Recognition of LptA by a helical minibinder

The surface that this binder covers on LptA, a lipopolysaccharide export protein from Betaproteobacteria, is made mostly of β-strands and their neighbouring loops. It offers hydrophobic side chains for packing, interspersed with polar side chains and backbone groups available for hydrogen bonding.

Target sequence: MIKNNSKLASKELTSWKILLLLPLIFNPTQALAEKADREQPINIESDSAHMDDKTSTAVFEGNVVLTQGTLLIKADTLTVLQENDVFKQGIAIGDLAYFRQKREGYEDYIEGEAKRIEFDAITDQLRMTDTAKLWREGDQVQGKFIHYDAATETFTVRSDGGNAESGDGSNGRVKAIIQPKKRVEP

Starting minibinder, 70 residues: NHPSFSSITIKPSVRRVKAKGEYKKAVKATGSKKKKKELFKQLKAAEAVIEAQYEKDIAEWEAYEAAKNQ

This is the structural model for those sequences.
């Protein structure tokens, strides 16, 4: 009887295994760290928290600080809404609640404050209600409602209920301050 | 449905806030320095358990995402 000598267990490096070795040479992981903030871990600190597993709702109370990548939210209360273990929405309430987020691909930040800030974890949108103010590089807008779309880096500002006259116009009016964009190096 | 990355990252925040709150409350209730040192060790042990579970959940999520993109 002839013994089997099939040693086809030869070690073959496929092209995709060779590609796996490239990260050791280039270390390209930094490029992924500049992706949208929603792909980063969420960390929330507060004085107290409780969670209802049945409704997938978490409530954080007292000196609340949420971070997710460059997104920072500070509030008195933060409610986190989930559906089927998918994070859907955060609702920050304070006097005032505050947010800050870096613009994707730029060095500047957008900042805002309002009594209520809702952020949508699916669409990367923020809705700010009551005493809402938003500013970026010295530009400032304020009104009753501000909607900021972080994905497109656009915003809209609205007065009281979408009609400035219906709210008696005292504090619901839209206001904007726009700065010149030129910089002078010393 | 599989948990989102954001949902997996929120859970350790809830657990950590609760553990830290219990630690702070227990520290206020005692004047013993020996007891305070023990409570701090218990907090750090609880935080380590929370982190270990989080790392498992992240690894599971990464495996699911990799399989989904086949």
């Amino acid at each position: 009887m002839i013994k089997n000598n099939s040693k086809l267990a030869s070690k073959e490096l496929t092209s995709w295994k060779i590609l796996l070795l490239l990260p050791l040479i280039f270390n390209p992981t930094q490029a992924l760290a500049e992706k949208a903030d929603r792909e980063q871990p969420i960390n929330i600190e507060s004085d107290s928290a409780h969670m209802d597993d049945k409704t997938s709702t978490a409530v954080f109370e007292g000196n609340v600080v949420l971070t997710q990548g460059t997104l920072l939210i500070k509030a008195d209360t933060l409610t986190v809404l989930q559906e089927n273990d998918v994070f859907k929405q955060g609702i920050a309430i304070g006097d005032l609640a505050y947010f800050r987020q870096k613009r994707e691909g730029y060095e500047d930040y957008i900042e805002g404050e309002a009594k209520r800030i809702e952020f949508d974890a699916i669409t990367d949108q923020l809705r700010m209600t009551d005493t809402a103010k938003l500013w970026r590089e010295g530009d400032q807008v304020q009104g009753k409602f501000i909607h900021y779309d972080a994905a497109t880096e656009t915003f809209t500002v609205r007065s009281d209920g979408g009609n400035a006259e219906s709210g008696d116009g005292s504090n619901g009016r839209v206001k904007a301050i726009i700065q010149p964009k030129k910089r002078v190096e010393p | 449905n599989h948990p989102s990355f954001s949902s997996i990252t929120i859970k350790p925040s809830v657990r950590r806030v609760k553990a830290k709150g219990e630690y702070k409350k227990a520290v206020k209730a005692t004047g013993s320095k020996k007891k305070k040192k023990e409570l701090f060790k218990q907090l750090k042990a609880a935080e380590a358990v929370i982190e270990a579970q989080y790392e498992k959940d992240i690894a599971e999520w990464e495996a699911y995402e990799a399989a989904k993109n086949q």

The binder lays its first helix across target Ile42, Ile44, Met51, Phe60 and Phe87, while its N-terminal loop meets target Asp85 and Val86. All structures and outcomes here are computed, not measured, and real binding may differ. Each variant is made from the best design so far, called the incumbent, and compared with it.

Variant 1. The substitution p.Ser6Asn alters a first-helix serine that rests against target Ile42 and Phe87 and hydrogen-bonds to target Gln68. The predicted binding outcome, relative to the starting design, is a gain, and the variant becomes the incumbent. Asn6 keeps the same partners, and binder Ile10 adds contact with target Ile44. The longer amide may reach Gln68 more comfortably, letting the helix settle.

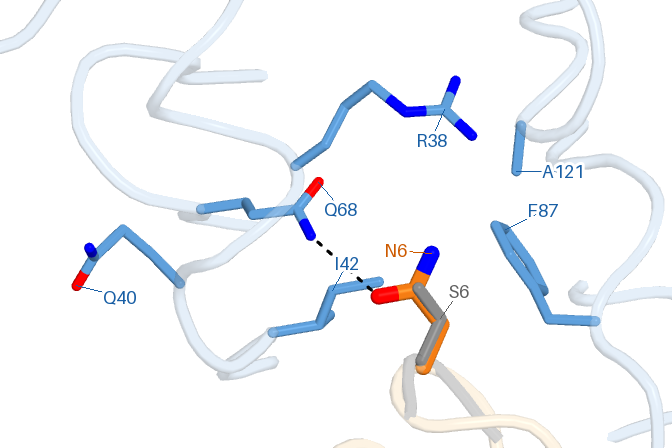
The site of p.Ser6Asn, with the old side chain in gray, the new in orange, and target residues including Ile42, Gln68 and Phe87 in blue. Only one of the repeated predictions is pictured each time, with dashes for its possible hydrogen bonds; the description keeps to bonds found in a majority of the models.

Variant 2. In the second helix, p.Asp57Glu lengthens an acidic residue that has no lasting contact with the target. Its computed effect is to weaken binding greatly, so Asp57 stays. The variant has no reliable placement on LptA, a result that the interface contacts do not explain.

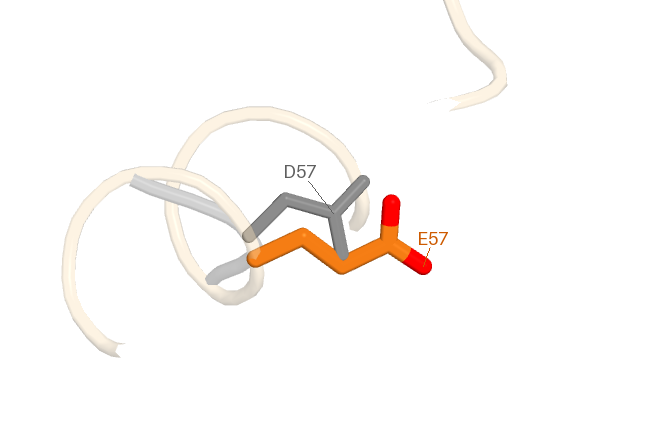
The site of p.Asp57Glu, with no target residue near enough to be drawn.

Variant 3. Both parts of p.Lys18Met + p.Ala26Gly lie in the first helix, where Lys18 grazes target Ala49 and Ala26 has no regular partner. The prediction flags a large affinity loss, and neither change is kept. No dependable complex emerges. Glycine may loosen the helix, or the lysine's charge may matter, but this pair cannot distinguish the two.

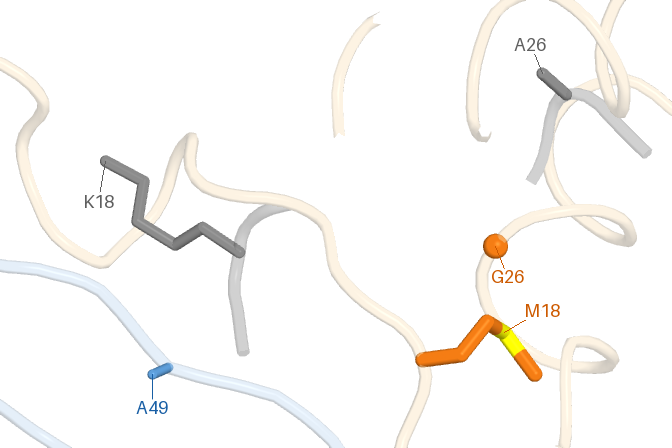
The substitutions p.Lys18Met + p.Ala26Gly, shown with target Ala49.

Variant 4. With p.Ser7Ala, the first helix gives up a serine that hydrogen-bonds to target Gln82 and to the backbone of target Asp85 and Phe87. Calculations indicate that this disfavors complex formation, and the incumbent stands. Ala7 simply leans on Phe87, and so small a nonpolar contact probably fails to repay the lost hydrogen bonds.

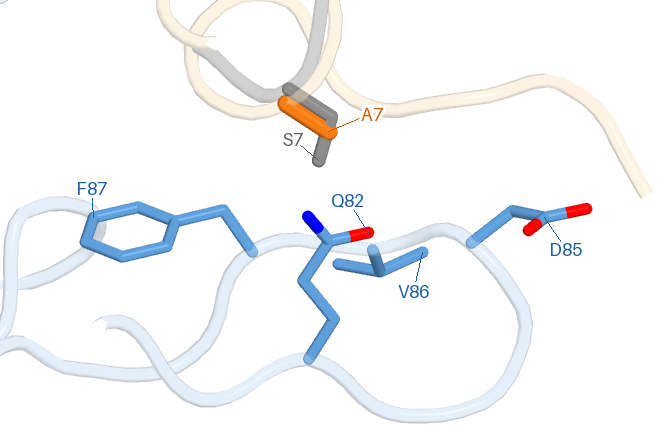
The site of p.Ser7Ala beside target Gln82, Asp85, Val86 and Phe87.

Variant 5. The pair p.Phe5Met + p.Thr9Val changes adjacent turns of the first helix. Phe5 covers target Glu39, Gln40 and Pro41, while Thr9 touches Pro41 and hydrogen-bonds to the backbone of target Ile42. The binder bearing both is predicted to fall far short of the incumbent, and its position on the target becomes uncertain. Methionine lacks a flat ring to lay against proline, and valine lacks threonine's hydroxyl; either loss could be responsible.

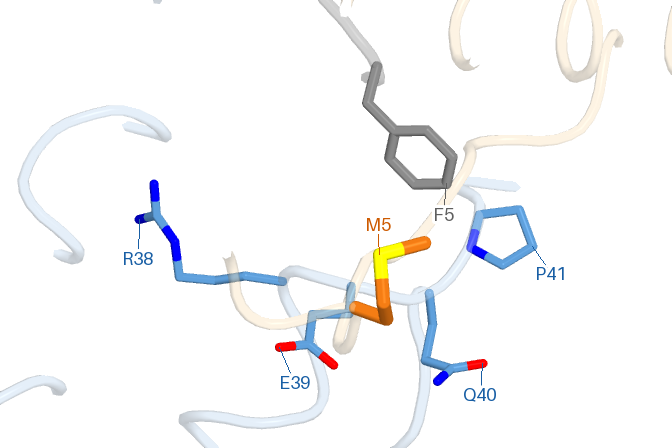
The site of p.Phe5Met beside target Arg38, Glu39, Gln40 and Pro41.

Variant 6. Farther along the helix, p.Val17Trp enlarges a valine seated against target Ser48, Ala49 and Phe60. In this variant the modelled hold on the target is much weaker, and Val17 is retained. No well-defined binding mode remains, which suggests that a site fitted to valine has too little room for an indole.

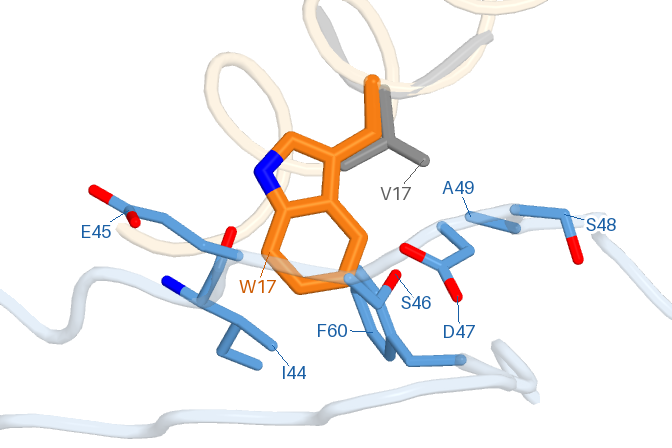
The site of p.Val17Trp among target residues including Ser48, Ala49 and Phe60.

Variant 7. In p.Phe5Leu + p.Ile10Arg, the ring lying over target Glu39, Gln40 and Pro41 is replaced along with the isoleucine nestled among target Ile42, Ile44, Val80 and Phe87. Against the incumbent, the expected binding outcome is a large loss. The binder cannot be placed with confidence. Burying arginine's charge in a hydrophobic patch is a plausible cause, although Leu5 may contribute.

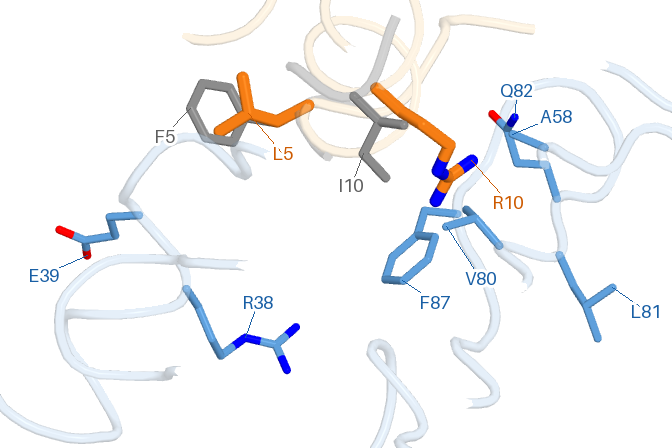
The substitutions p.Phe5Leu + p.Ile10Arg, with target residues including Glu39, Val80 and Phe87.

Variant 8. Here p.Lys18Met is made alone, at the lysine that brushes target Ala49. It is predicted to weaken binding sharply, and is set aside. The bound arrangement is again unresolved, so the glycine of variant 3 is not needed for such a loss. The faint contact does not explain this; lysine's charge or its preference for solvent may be involved.

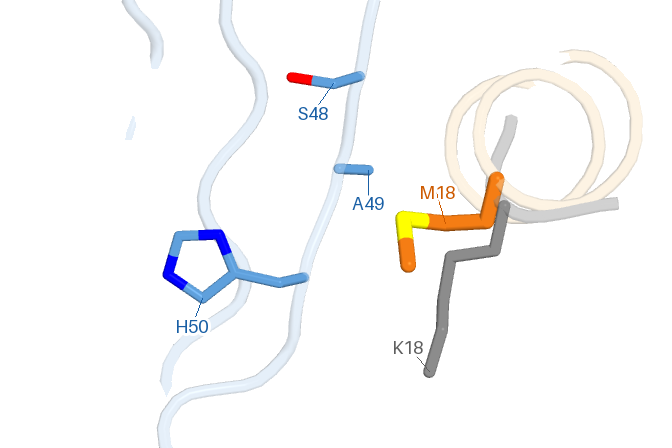
The site of p.Lys18Met near target Ser48, Ala49 and His50.

Variant 9. The pair p.Pro3Arg + p.Ser13Asp replaces a loop proline resting on target Asp85 and a first-helix serine that lies against target Ile44 and Phe60, hydrogen-bonding to the Ile44 backbone. The computed warning is of a steep drop in affinity, and the incumbent remains. No trustworthy contacts can be assigned. Aspartate may be costly to bury here, or the loop may need proline's stiffness.

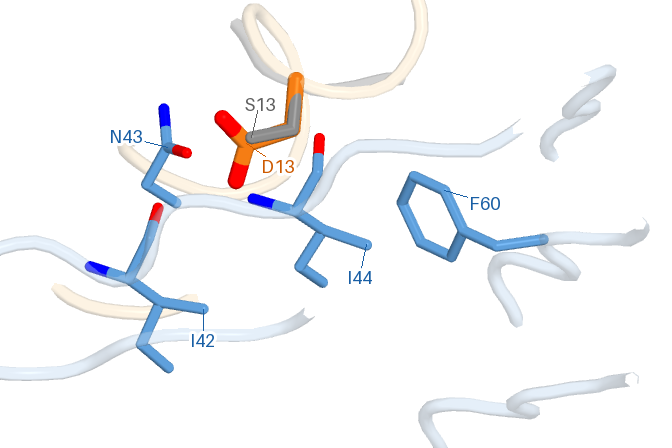
The site of p.Ser13Asp facing target Ile42, Asn43, Ile44 and Phe60.

Variant 10. The single substitution p.Ser13Arg puts a long cation in place of the same serine, next to target Ile44 and Phe60. Calculations indicate that it strongly disfavors complex formation, so Ser13 is kept. The variant finds no convincing seat. This position probably passes so close to the target strand that it suits a small, neutral hydrogen-bonding group.

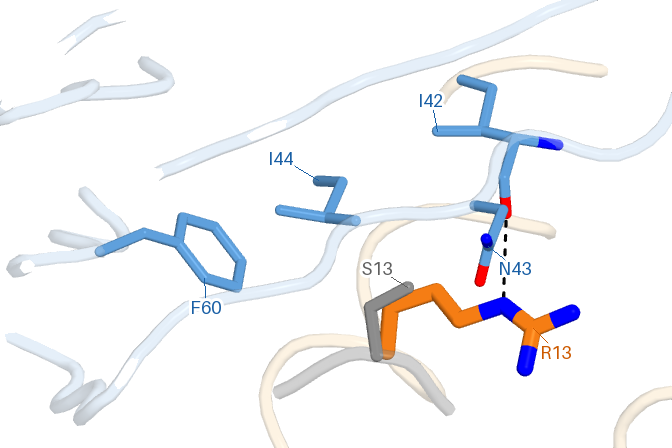
The site of p.Ser13Arg facing target Ile42, Asn43, Ile44 and Phe60.

Variant 11. The combination p.Ser7Ala + p.Val14Tyr removes the serine bonded to target Gln82, Asp85 and Phe87 and enlarges a first-helix valine touching target Met51 and Phe60. This binder is predicted to outperform the incumbent by a wide margin, and both substitutions are carried forward. Tyr14 spreads over target Ala49, His50, Met51, Ala58 and Phe60 and hydrogen-bonds to the Met51 backbone. Ala7 only skims the serine's former partners, and binder Ser13 loses touch with Phe60. Since p.Ser7Ala alone is unfavorable, the gain appears to come from tyrosine, whose ring can fill space beyond valine's reach.

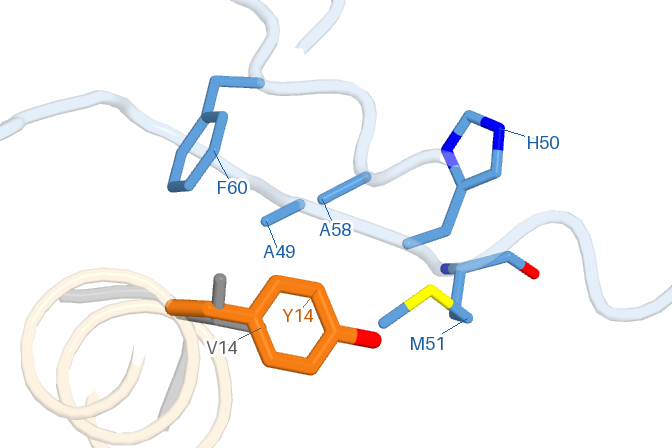
The site of p.Val14Tyr among target Ala49, His50, Met51, Ala58 and Phe60.

Variant 12. With p.Tyr14Arg, the ring lying among target Ala49, His50, Met51, Ala58 and Phe60 gives way to a flexible, charged chain. The computed hold on the target is far weaker, and Tyr14 stays. No reliable complex is obtained. Length and hydrogen-bonding capacity seem insufficient in a largely nonpolar site that accepts valine and tyrosine.

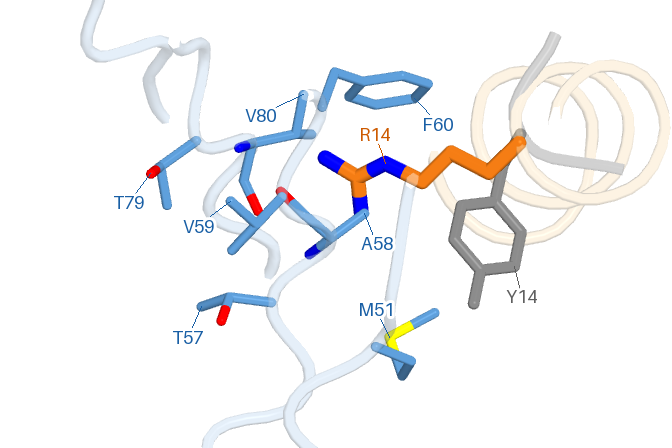
The site of p.Tyr14Arg, with target residues including Met51, Ala58 and Phe60.

Variant 13. The pair p.Asn6Tyr + p.Lys18Ile replaces the asparagine that contacts target Ile42, Gln68 and Phe87 and the lysine at the fringe of target Ala49. The predicted binding outcome, relative to the incumbent, is a heavy loss. The binder shifts: Tyr6 now meets target Met51 and Gln82, while Ile18 still only grazes Ala49. Binder Phe5 picks up target Phe87 and binder Ile10 picks up target Phe60, but the N-terminal loop lets go of target Asp85 and Val86, breaking its backbone hydrogen bond to Asp85. Tyrosine may be too bulky for the original site, though its effect is not isolated.

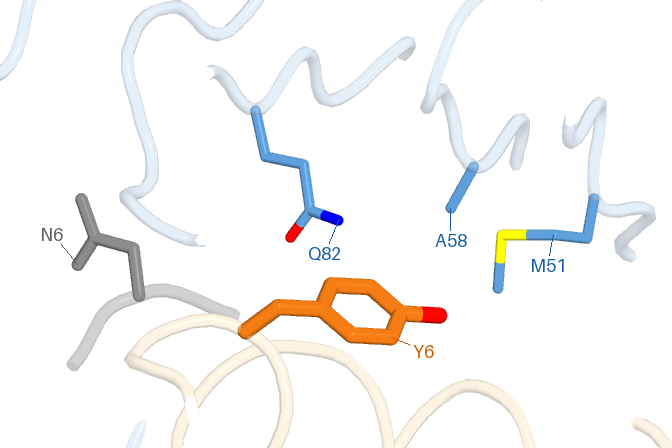
The site of p.Asn6Tyr, shown with target Met51, Ala58 and Gln82.

Variant 14. In p.Asn6Leu + p.Ala7Ile, branched hydrocarbons replace the amide bonded to target Gln68 and the methyl group that skims target Gln82, Asp85 and Phe87. Their expected effect is to weaken binding severely, and neither is adopted. Leu6 loses Gln68 and target Ile42 and scarcely reaches Phe87. Ile7 rests against Gln82, while binder Tyr14 loses target Ala58. Serine and asparagine at binder position 6 both bond to Gln68, whereas tyrosine and leucine do not, hinting that this link matters.

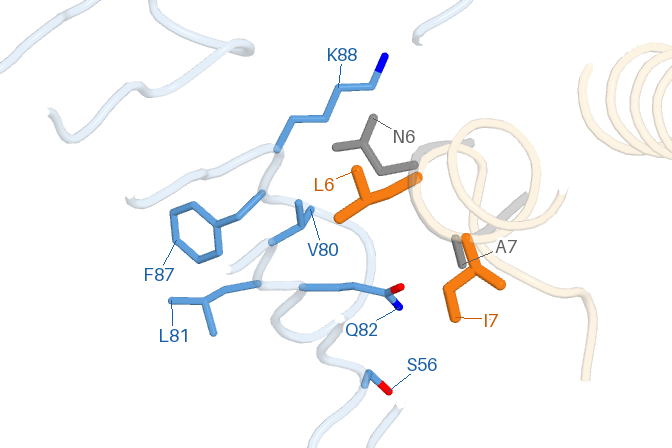
The substitutions p.Asn6Leu + p.Ala7Ile, with target residues including Val80, Gln82 and Phe87.

Variant 15. Two hydroxyls are removed by p.Ser4Ala + p.Ser13Phe. In the loop, Ser4 pairs backbone to backbone with target Asp85, touches target Val86 and bonds to the backbone of target Phe87. Ser13, in this incumbent, bonds to target Asn43 and the backbone of target Ile44. The prediction flags a major affinity loss, so both serines remain. The bound geometry is uncertain; missing hydrogen bonds, crowding by phenylalanine, or both could be the cause.

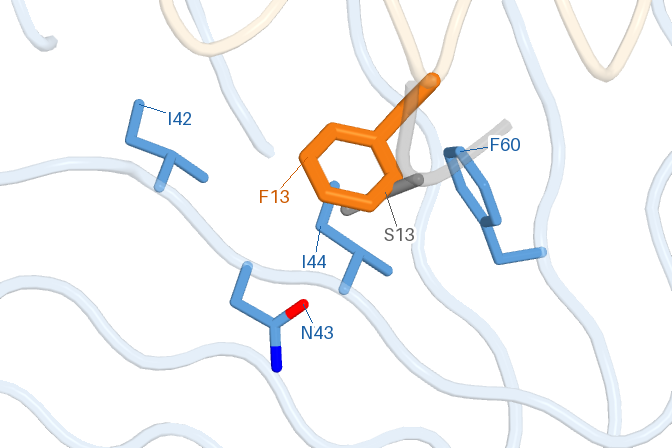
The site of p.Ser13Phe facing target Ile42, Asn43, Ile44 and Phe60.

Variant 16. The pair p.Ala7Trp + p.Phe40Lys changes the alanine in light contact with target Gln82, Asp85 and Phe87, and a second-helix phenylalanine with no persistent target partner. Calculations indicate that the pair favors complex formation, and this variant becomes the incumbent. Trp7 lies against target Val80, Gln82, Asp85 and Phe87 and hydrogen-bonds to Asp85, although binder Tyr14 loses target Ala58. An indole, with its broad face and NH donor, plausibly suits this mixed surface, but an indirect contribution from binder Lys40 cannot be excluded.

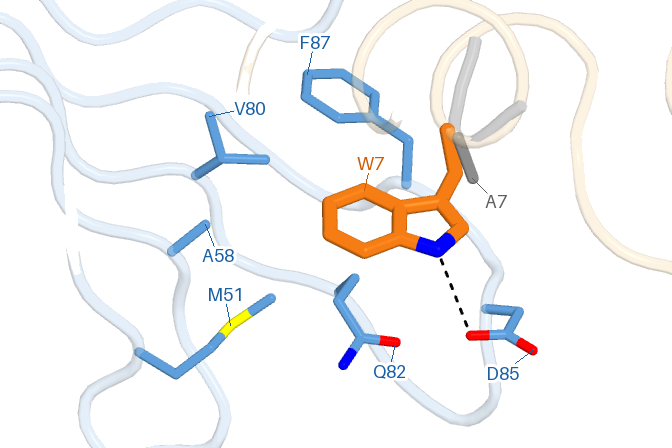
The site of p.Ala7Trp, with target residues including Val80, Gln82, Asp85 and Phe87.

Variant 17. With p.Phe5Met + p.Tyr14Lys, flexible chains replace the ring over target Glu39, Gln40 and Pro41 and the ring over target Ala49, His50, Met51 and Phe60. The resulting binder is predicted to underperform the incumbent greatly, and it has no clear placement. Lysine, like arginine before it, may be ill suited to this nonpolar site, though Met5 could share the blame.

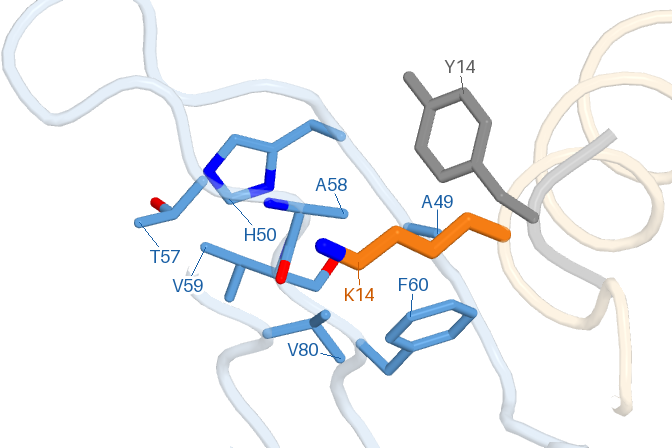
The site of p.Tyr14Lys, with target residues including Ala49, His50 and Phe60.

The best design overall is variant 16, which differs from the start by p.Ser6Asn + p.Ser7Trp + p.Val14Tyr + p.Phe40Lys. It is predicted to bind far better than the starting design, and its interface is modelled with confidence.

Final sequence: NHPSFNWITIKPSYRRVKAKGEYKKAVKATGSKKKKKELKKQLKAAEAVIEAQYEKDIAEWEAYEAAKNQ

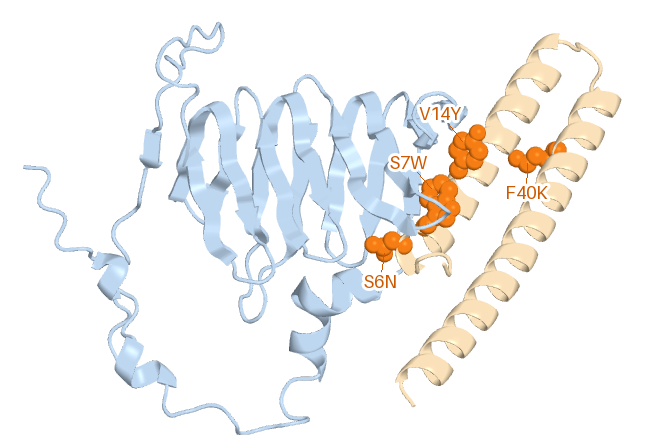
The whole final complex, with the target in pale blue, the binder in pale orange, and side chains that differ from the start as orange spheres.

On this face of LptA, the predictions favor a helix with a hydrophobic centre flanked by hydrogen bonds. Binder Ile10 sits among target Ile42, Ile44, Phe60, Val80 and Phe87, with binder Phe5 over target Pro41 on one side and a compact Val17 against target Ala49 on the other. The clearest preference is for tyrosine at binder position 14, covering target Met51 and Phe60 while bonding to the backbone. Tryptophan at binder position 7 appears to offer a similar union of packing and hydrogen bonding, although it is seen only together with binder Lys40.

The favored polar contacts come mostly from small, neutral side chains: binder Ser4 along the target backbone from Asp85 to Phe87, binder Asn6 at target Gln68, and binder Thr9 and Ser13 at the backbone of target Ile42 and Ile44. Binder Arg16 adds a hydrogen bond to target Asn43, but its importance is untested.

The predictions argue against large side chains at binder positions 13 and 17 and against positive charge at 14. Paired substitutions suggest, less directly, avoiding charge at 10, hydrophobic replacements at 6, and loss of the ring at 5. They also favor keeping binder Lys18 and Asp57, where even modest substitutions carry a large computed cost despite little or no contact with the target.